# Recognition of a DUF59 domain-containing protein by a nanobody

The target was a DUF59 domain-containing protein, and the starting binder was a 114-residue nanobody. No experimental measurements were used, so all structures and binding effects described here are computational predictions.

Target sequence: MLTCNYPPEALKNKIFEEISNIRDPESGQTLREKKLIDYIHINDENVAVVFGPPNKFSLKSTCVYIGKKIKQIIIKVCPGKKIKVTIRHHKYEDEINNIISKS

Starting design: QVQLVESGGGLVQAGGSLRLSCAASGSISDILLMGWYRQAPGKQRELVAAILVGEGIVYADSVKGRFTLSRDNAKNTVYLQMNSLKPEDTAVYYCNVDDLVEYWGQGTQVTVSS

The two are predicted to dock like this:
């Protein structure tokens, strides 16, 4: 079983740096440039990330891509945590979140 | 691991057509994005068209209506049908697969003469 090698504050910083470089495929801009990461919460068992859509007209598939990319990055950085990635402020956020939550 | 084999580039007159293909070895089910980027001399590499996880397809505005991206899941291959080609489409076209890491093809030259 792989274990997480980061202390909590370092883990948060590493996750933020990595996911901030994800690019919106529709515009080519990063999550950092568009300030799309709302917050990251980490405890002993869990990592939770909340993000917003690149714009109010972003495709559901774009939002699913971003959410799943965030999830894969967290798995790589800190294997063994339970991961919840959530989009807010999208017309179809419930459907998108359901798809992201599936592996 | 994913390995990419590109084909289909070349020289064509404006208004003509080309079809690019990119065959991927490995599991497509783990792929978050598969598609095509292009880079003209002196310019940054830009997205042309991509299939996203969740089955959406995105196109650059400059190619919408002229280019069509499709996938053959049985062959793990994506195709870019390029119609109504313009000199501005001249570039090296790169197949791109985004998994845990990004994979890039070697690139195929597309040259559109006026």
């Amino acid at each position: 079983m792989l274990t997480c090698n980061y202390p909590p504050e370092a883990l948060k910083n590493k996750i933020f740096e990595e996911i901030s470089n994800i690019r919106d495929p529709e515009s080519g801009q990063t999550l950092r440039e568009k300030k799309l990461i709302d917050y990251i919460h980490i405890n002993d068992e869990n990592v939770a990330v909340v993000f917003g859509p690149p714009n109010k007209f972003s495709l559901k598939s774009t939002c699913v891509y971003i959410g799943k990319k965030i999830k894969q990055i967290i798995i790589k950085v800190c294997p063994g945590k339970k991961i919840k990635v959530t989009i807010r402020h999208h017309k179809y956020e419930d459907e998108i979140n359901n798809i992201i939550s599936k592996s | 691991q994913v390995q990419l084999v590109e084909s289909g580039g070349g020289l064509v007159q404006a208004g003509g057509s080309l079809r690019l293909s990119c065959a991927a070895s490995g599991s497509i089910s783990d792929i978050l994005l598969m598609g095509w980027y292009r880079q003209a001399p002196g310019k940054q590499r830009e997205l042309v068209a991509a299939i996203l996880v969740g089955e959406g397809i995105v196109y650059a505005d400059s190619v919408k209506g002229r280019f069509t991206l499709s996938r053959d899941n049985a062959k793990n291959t994506v195709y870019l049908q390029m119609n109504s080609l313009k000199p501005e489409d001249t570039a090296v076209y790169y197949c791109n697969v985004d998994d845990l890491v990004e994979y890039w093809g070697q690139g195929t030259q597309v040259t559109v003469s006026s």

Residues are numbered sequentially along each chain, not by an antibody convention.

The nanobody sat across a helical surface and a neighboring loop. In CDR1, Leu32 lay against the target's Tyr65, Lys68, Lys69 and Gln72, and Leu33 also met Tyr65. In CDR2, Leu52 rested on the target's Pro25 and Ser61, and Val53 on its Lys68. Framework Leu47 also covered Pro25. In CDR3, Asp98 made a hydrogen bond to the target's Tyr65 and a salt bridge to its Lys69, while Leu100 leaned on its Gln72.

Each trial made replacements in the best design so far, called the template, and was compared with it.

## Trial 1. Glycine 54 to serine

Gly54, in CDR2, only grazed the target's Ser61. For the serine variant, predicted affinity stayed about level, and the template was unchanged. The serine rested against Ser61, but this small added contact apparently contributed little.

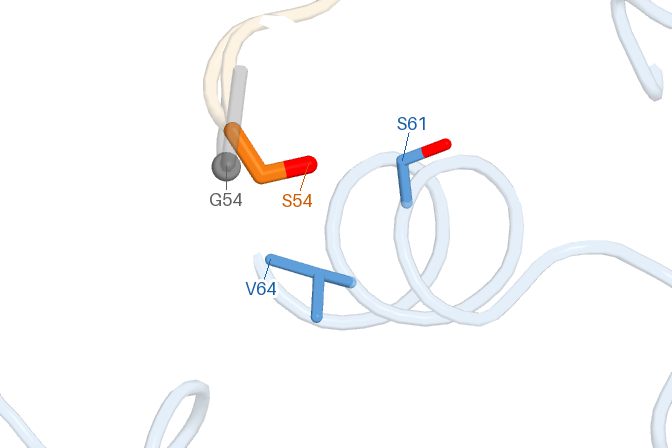
Glycine 54 to serine beside Ser61 and Val64, with the old residue in gray, the new in orange and the target's residues in blue. Here and below, any dashes link polar atoms that lie close in one sampled model; the description keeps to bonds found in a majority of the models.

## Trial 2. Leucine 100 to glycine

This replacement removed the CDR3 side chain that lay against the target's Gln72. The binder's predicted grip was greatly tightened, and the variant became the template.

Gly100 only brushed the target's Lys69, Gln72 and Lys76, and the binder's Leu32 also lost contact with Gln72. Since the gain came with less contact, the leucine may have crowded this polar surface, or glycine may have let the loop adopt a more suitable shape.

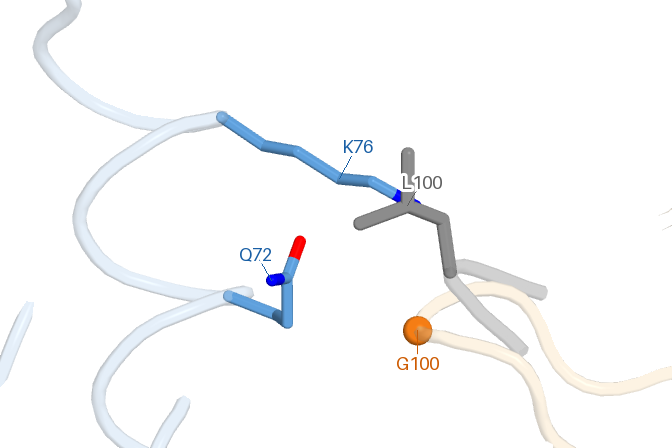
Leucine 100 to glycine, with the target's Gln72 and Lys76.

## Trial 3. Glycine 56 to arginine

Gly56, in CDR2, made marginal contact with the target's Ser61. Arginine here was predicted to weaken the interaction and was not retained. It lay against Ser61 but formed no salt bridge. Losing glycine's backbone freedom, or adding positive charge near a lysine-rich surface, may have outweighed the contact.

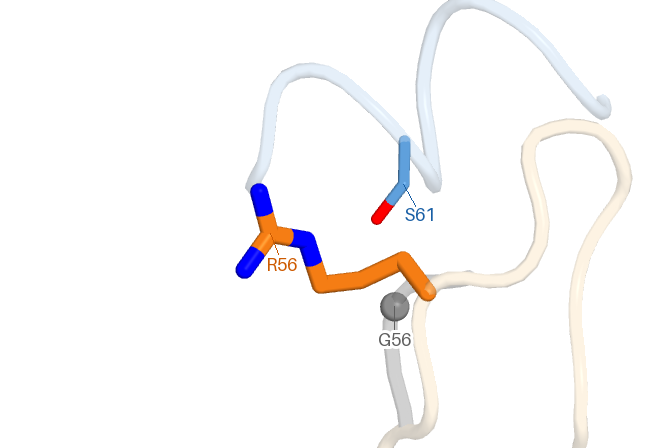
Glycine 56 to arginine, with the target's Ser61.

## Trial 4. Leucine 32 to phenylalanine and glycine 100 to phenylalanine

Leu32 lay against the target's Tyr65, Lys68 and Lys69, while Gly100 skimmed its Lys69, Gln72 and Lys76. The pair of replacements appeared highly unfavorable to predicted binding, and the template stood.

The variant could not be placed reliably on the target, so its contacts were unknown. Two aromatic rings may have been too bulky for this helix face, although neither could be blamed individually.

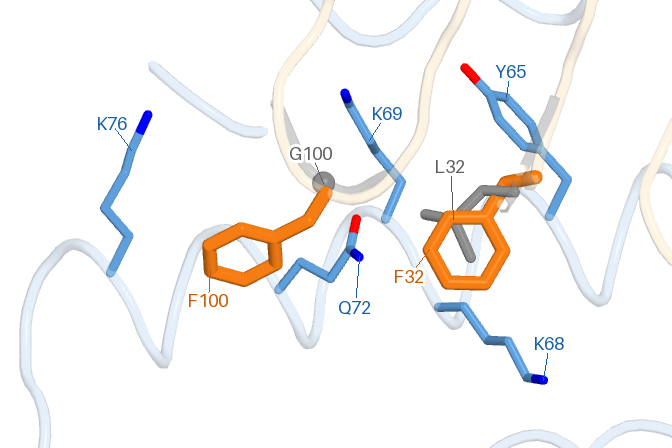
Leucine 32 and glycine 100, each to phenylalanine, with the target's Tyr65, Lys68, Lys69, Gln72 and Lys76.

## Trial 5. Valine 53 to tryptophan and valine 101 to glutamine

In the template, Val53 rested on the target's Val64 and Tyr65, and Val101 on its Lys76. Together the replacements yielded a looser predicted binder, which was set aside.

Trp53 met the target's Val64, Lys68 and Ile99 but left Tyr65, against which the binder's Asp98 now nestled. Gln101 scarcely reached Lys76. Either the displaced packing at 53 or the diminished contact at 101 could have been responsible.

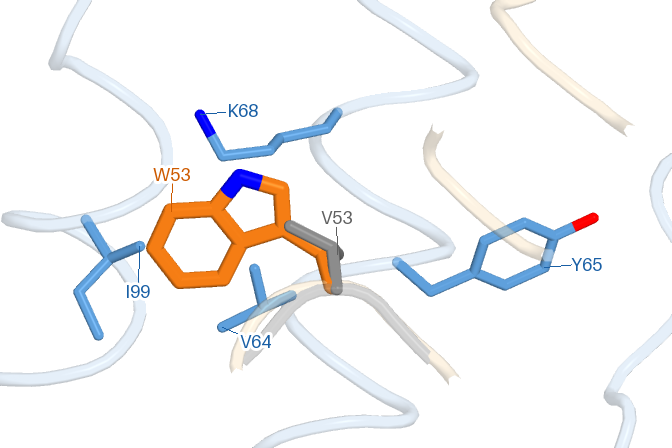
Valine 53 to tryptophan, with the target's Val64, Tyr65, Lys68 and Ile99.

## Trial 6. Leucine 33 to lysine

Leu33, in CDR1, lay against the target's Tyr65. For the lysine variant, predicted affinity rose, and it became the template.

Lys33 kept the Tyr65 contact, while a salt bridge between the binder's Glu102 and the target's Lys69 was lost. These contacts did not explain the gain. One possibility is that lysine's methylene chain covered the aromatic ring while its charged tip stayed solvated.

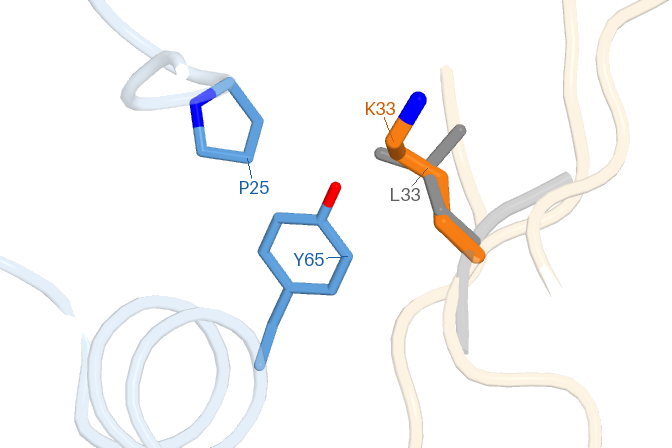
Leucine 33 to lysine, with the target's Pro25 and Tyr65.

## Trial 7. Leucine 32 to valine and valine 53 to aspartate

Both original residues touched the target's Tyr65 and Lys68, with Leu32 also reaching Lys69 and Val53 reaching Val64. The double replacement greatly loosened the modelled grip and was discarded.

Val32 no longer reached Lys69. Asp53 stayed against Val64 and formed a salt bridge with Lys68, but gave up Tyr65. The new ion pair probably could not repay the lost nonpolar packing and the cost of desolvating a carboxylate, though the two replacements were not separated.

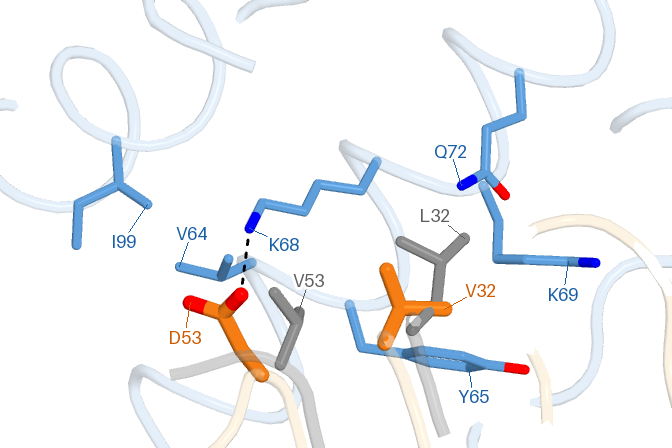
Leucine 32 to valine and valine 53 to aspartate, with target residues including Val64, Tyr65, Lys68 and Lys69.

## Trial 8. Isoleucine 57 to serine

Ile57, in CDR2, only brushed the target's Leu59. Serine left the predicted interaction essentially alone, and the template kept isoleucine. The new contact with Leu59 was just as faint, suggesting a peripheral position where size and polarity mattered little.

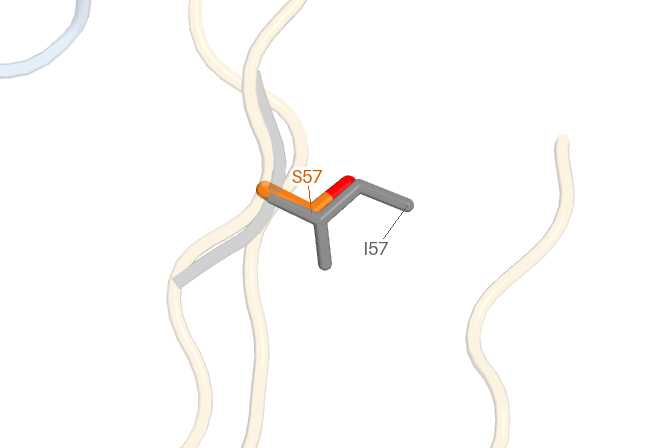
Isoleucine 57 to serine, with no target residue near enough to be drawn.

## Trial 9. Glycine 56 to lysine

Gly56 still sat at the fringe of the target's Ser61. Lysine, placed in the template, appeared unfavorable to predicted binding and was not kept. Like arginine, it settled against Ser61. Because both residues are long and cationic, the trials could not distinguish a penalty for charge or bulk from a need for glycine's flexibility.

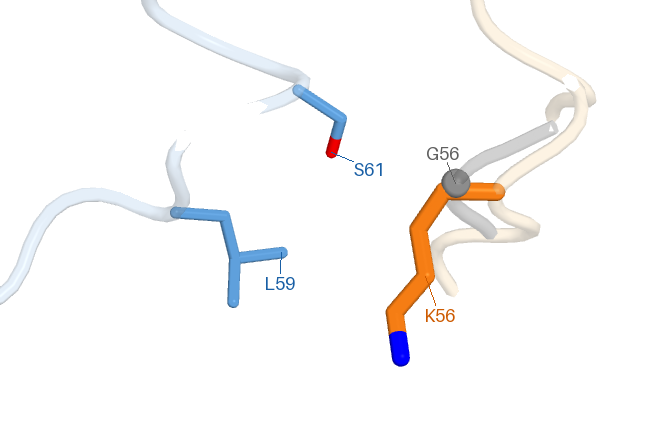
Glycine 56 to lysine, with the target's Leu59 and Ser61.

## Trial 10. Glutamate 102 to aspartate

Glu102, in CDR3, now made only glancing contact with the target's Lys69. Shortening it to aspartate yielded a tighter predicted binder, which became the template.

Asp102 formed a salt bridge with Lys69, joining the binder's Asp98 at that lysine. The charge was unchanged, so the benefit probably came from geometry, with the shorter, less mobile side chain holding its carboxylate in a better position.

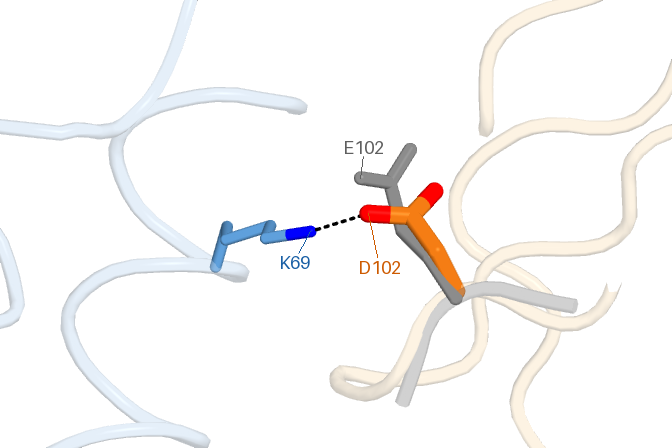
Glutamate 102 to aspartate, with the target's Lys69.

## Trial 11. Isoleucine 28 to leucine

Ile28, in CDR1, had no persistent contact with the target. For the leucine variant, computed affinity stayed about level, and the template was unchanged. Leu28 also remained clear of the target, so exchanging one isomer for the other presumably disturbed little.

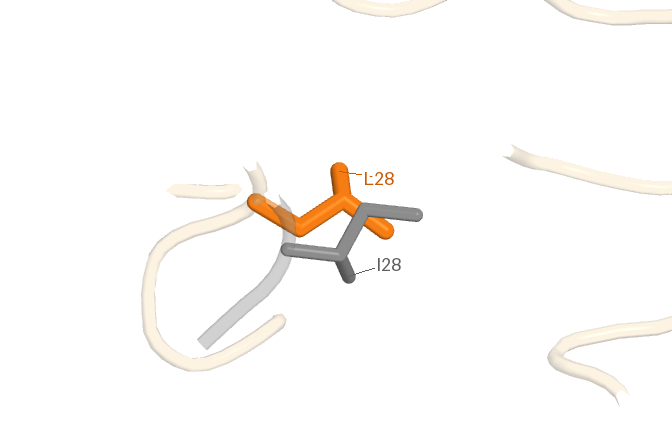
Isoleucine 28 to leucine, with no target residue within drawing range.

## Trial 12. Lysine 33 to leucine

Lys33 rested on the target's Tyr65, and this replacement restored the starting residue in a template that now carried Asp102. The predicted grip was greatly loosened, so lysine stayed.

Leu33 also lay against Tyr65, and again the contacts offered no explanation. The preference for lysine had nevertheless appeared in both directions and in two backgrounds.

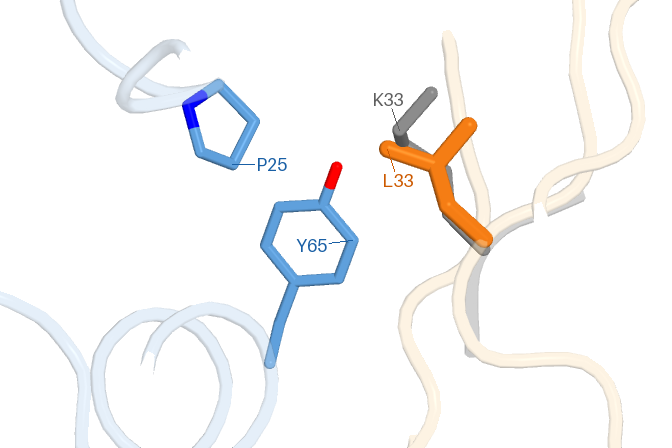
Lysine 33 to leucine, with the target's Pro25 and Tyr65.

## Trial 13. Glutamate 55 to glycine and valine 101 to threonine

Glu55 grazed the target's Ser61, and Val101 by now only skimmed its Lys76. The two replacements together were predicted to strengthen the interaction, and both entered the template.

Gly55 had no lasting target contact. Thr101 made a hydrogen bond to Lys76, as did the backbone of the binder's Gly100. Threonine resembles valine in shape but offers a hydroxyl to the lysine's ammonium group. That was a plausible source of the gain, although a contribution from Gly55 could not be excluded.

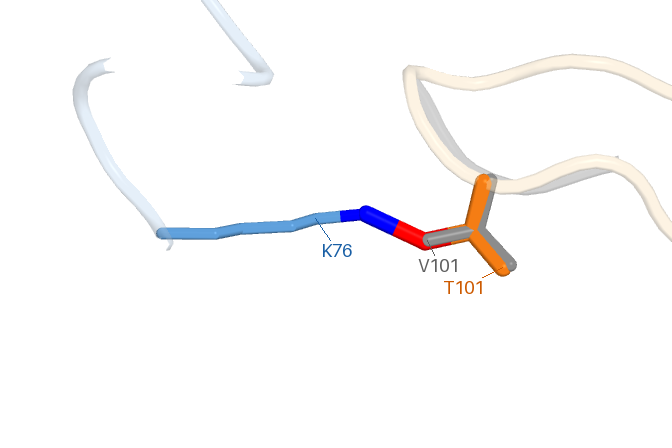
Valine 101 to threonine, with the target's Lys76.

## Trial 14. Leucine 52 to valine

Leu52 spanned the target's loop residue Pro25 and its helical Ser61 and Thr62. Valine appeared highly unfavorable to predicted binding, and leucine was retained.

Val52 touched Ser61 and Tyr65 but lost Pro25 and Thr62. The shorter side chain probably could not fill the space between loop and helix.

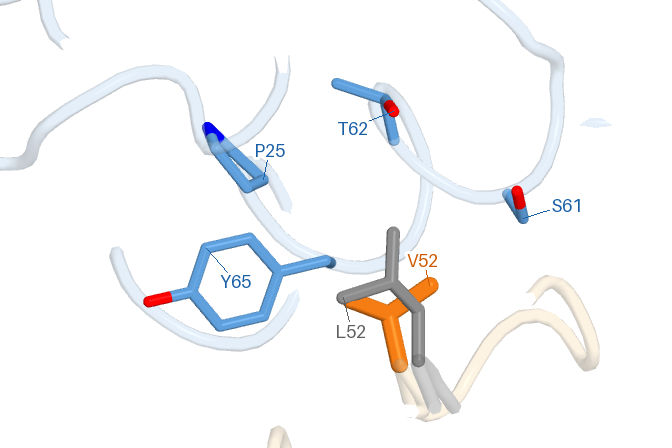
Leucine 52 to valine, with the target's Pro25, Ser61, Thr62 and Tyr65.

## Trial 15. Methionine 34 to arginine and valine 53 to isoleucine

Met34 made no regular contact with the target, whereas Val53 lay against its Val64, Tyr65 and Lys68. The replacements yielded a looser predicted binder, and neither was carried forward.

Arg34 stayed off the target, and Ile53 kept valine's partners. The binder's Gly56 gained a backbone hydrogen bond to the target's Ser61, and its Val58 shifted from the target's Glu26 to Pro25. These changes did not clearly explain the loss. Position 34 usually points into the nanobody core, where arginine could have unsettled the loops.

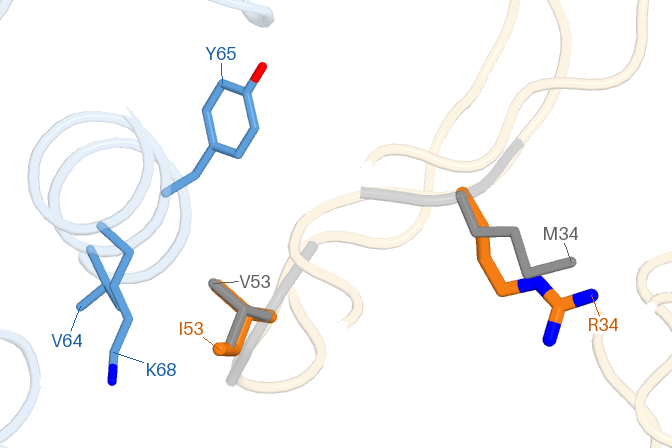
Methionine 34 to arginine and valine 53 to isoleucine, with the target's Val64, Tyr65 and Lys68.

## Trial 16. Valine 53 to isoleucine and glycine 100 to serine

Val53 sat against the target's Val64, Tyr65 and Lys68, and the Gly100 backbone was hydrogen-bonded to its Lys76. For this double variant, predicted affinity fell, and the template stood.

Ile53 kept the same partners, while Ser100 preserved the backbone bond and added contact with the target's Gln72. Slight crowding at either position might have caused the loss. Isoleucine had now appeared in two variants with weaker predicted binding, but never alone.

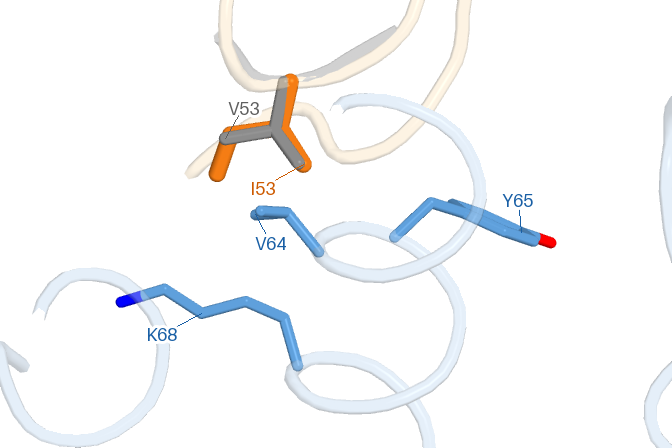
Valine 53 to isoleucine, with the target's Val64, Tyr65 and Lys68.

## Trial 17. Aspartate 98 to phenylalanine

Asp98 was hydrogen-bonded to the target's Tyr65 and lay against its Lys69 in a salt bridge. Phenylalanine greatly loosened the predicted grip and was rejected.

No dependable binding arrangement emerged for the variant. A phenyl ring can supply neither polar interaction and needs more room, so the result suggested that Asp98 helped anchor the complex.

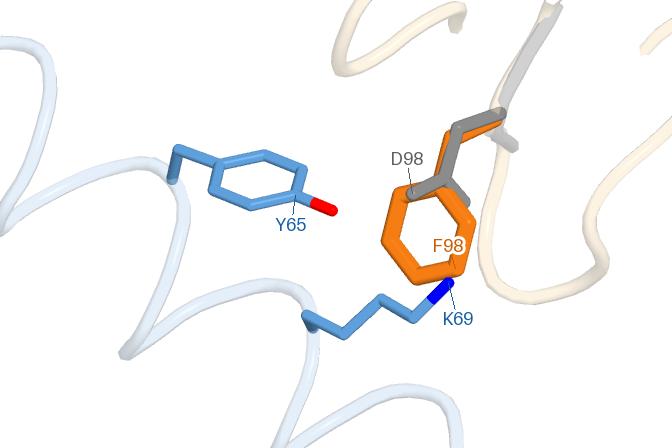
Aspartate 98 to phenylalanine, with the variant laid onto the template's pose beside the target's Tyr65 and Lys69.

## Trial 18. Aspartate 102 to tyrosine

Asp102 formed a salt bridge with the target's Lys69. Tyrosine was predicted to weaken the interaction severely, and aspartate stayed.

Tyr102 only skimmed the target's Tyr65 and Lys69, and the binder's Val58 lost contact with the target's Glu26. Taken with the glutamate comparison, this suggested that the position needed both a negative charge and a suitable length.

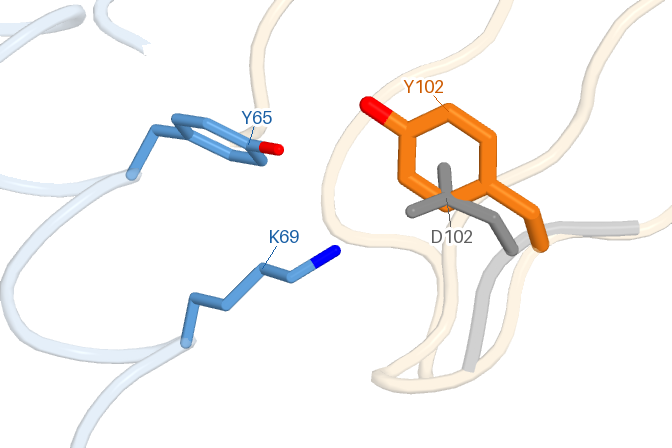
Aspartate 102 to tyrosine, with the target's Tyr65 and Lys69.

## Trial 19. Leucine 52 to glutamine

Leu52 lay against the target's Pro25, Ser61 and Thr62. Glutamine, placed in the template, appeared highly unfavorable to computed binding and was not adopted.

Gln52 made hydrogen bonds to Ser61 and Thr62 but left Pro25, and the bond from the binder's Gly100 backbone to the target's Lys76 also disappeared. Valine and glutamine had both forfeited Pro25, suggesting that nonpolar contact with the proline mattered more than satisfying the nearby hydroxyls.

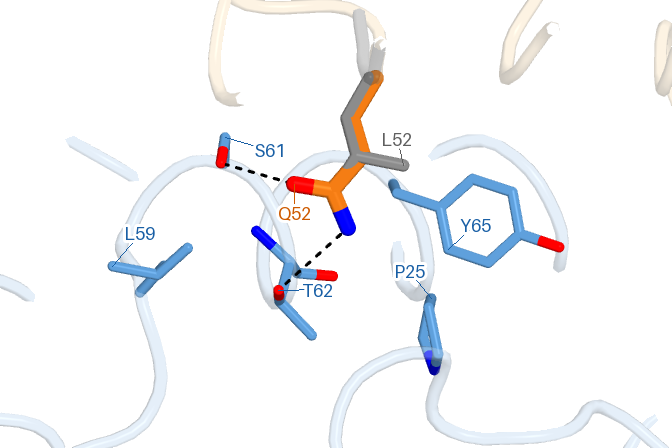
Leucine 52 to glutamine, with the target's Pro25, Leu59, Ser61, Thr62 and Tyr65.

## The resulting design

The best design was the template established in trial 13. It differed from the start by Lys33, Gly55, Gly100, Thr101 and Asp102. It was predicted to bind far better than the starting nanobody, and its interface was modelled with confidence.

Final design: QVQLVESGGGLVQAGGSLRLSCAASGSISDILKMGWYRQAPGKQRELVAAILVGGGIVYADSVKGRFTLSRDNAKNTVYLQMNSLKPEDTAVYYCNVDDGTDYWGQGTQVTVSS

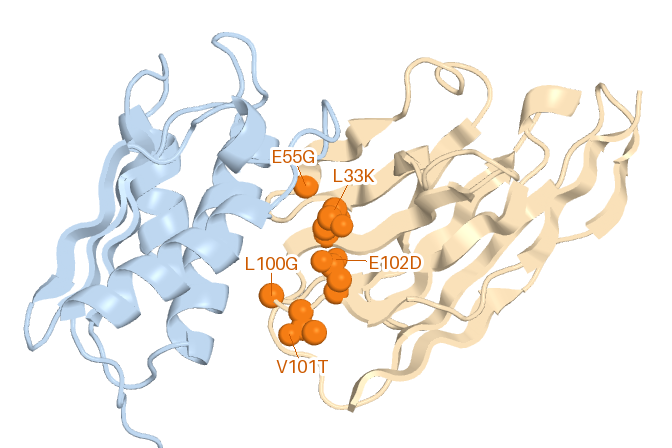
The whole final complex, with the target in pale blue, the binder in pale orange and side chains that differ from the start as orange spheres.

## What the target wants from a binder

The predictions favored short polar residues in CDR3, facing the target's lysines. Aspartates at binder positions 98 and 102 paired with the target's Lys69, and Asp98 also bonded to its Tyr65. Glycine at 100 and threonine at 101 engaged the target's Lys76, although threonine was adopted only together with Gly55.

Elsewhere the predictions favored closely fitted aliphatic contacts. The binder's Leu52 bridged the target's Pro25, Ser61 and Thr62, flanked by Leu47 on Pro25 and Val58 on Glu26, neither of which was varied. The binder's Leu32 and Val53 covered the helix around the target's Tyr65 and Lys68, and no variant altering them fared better, though each carried a second replacement. At binder position 33, lysine was preferred to leucine against Tyr65, for reasons the contacts did not reveal.

The predictions argued against aromatic residues in place of either aspartate, bulk at 100, a shorter or polar residue at 52, and long cationic side chains at 56. Positions 28, 54 and 57 were indifferent to the replacements tried. New hydrogen bonds and salt bridges accompanied predicted gains in CDR3, but not where they came at the expense of nonpolar packing.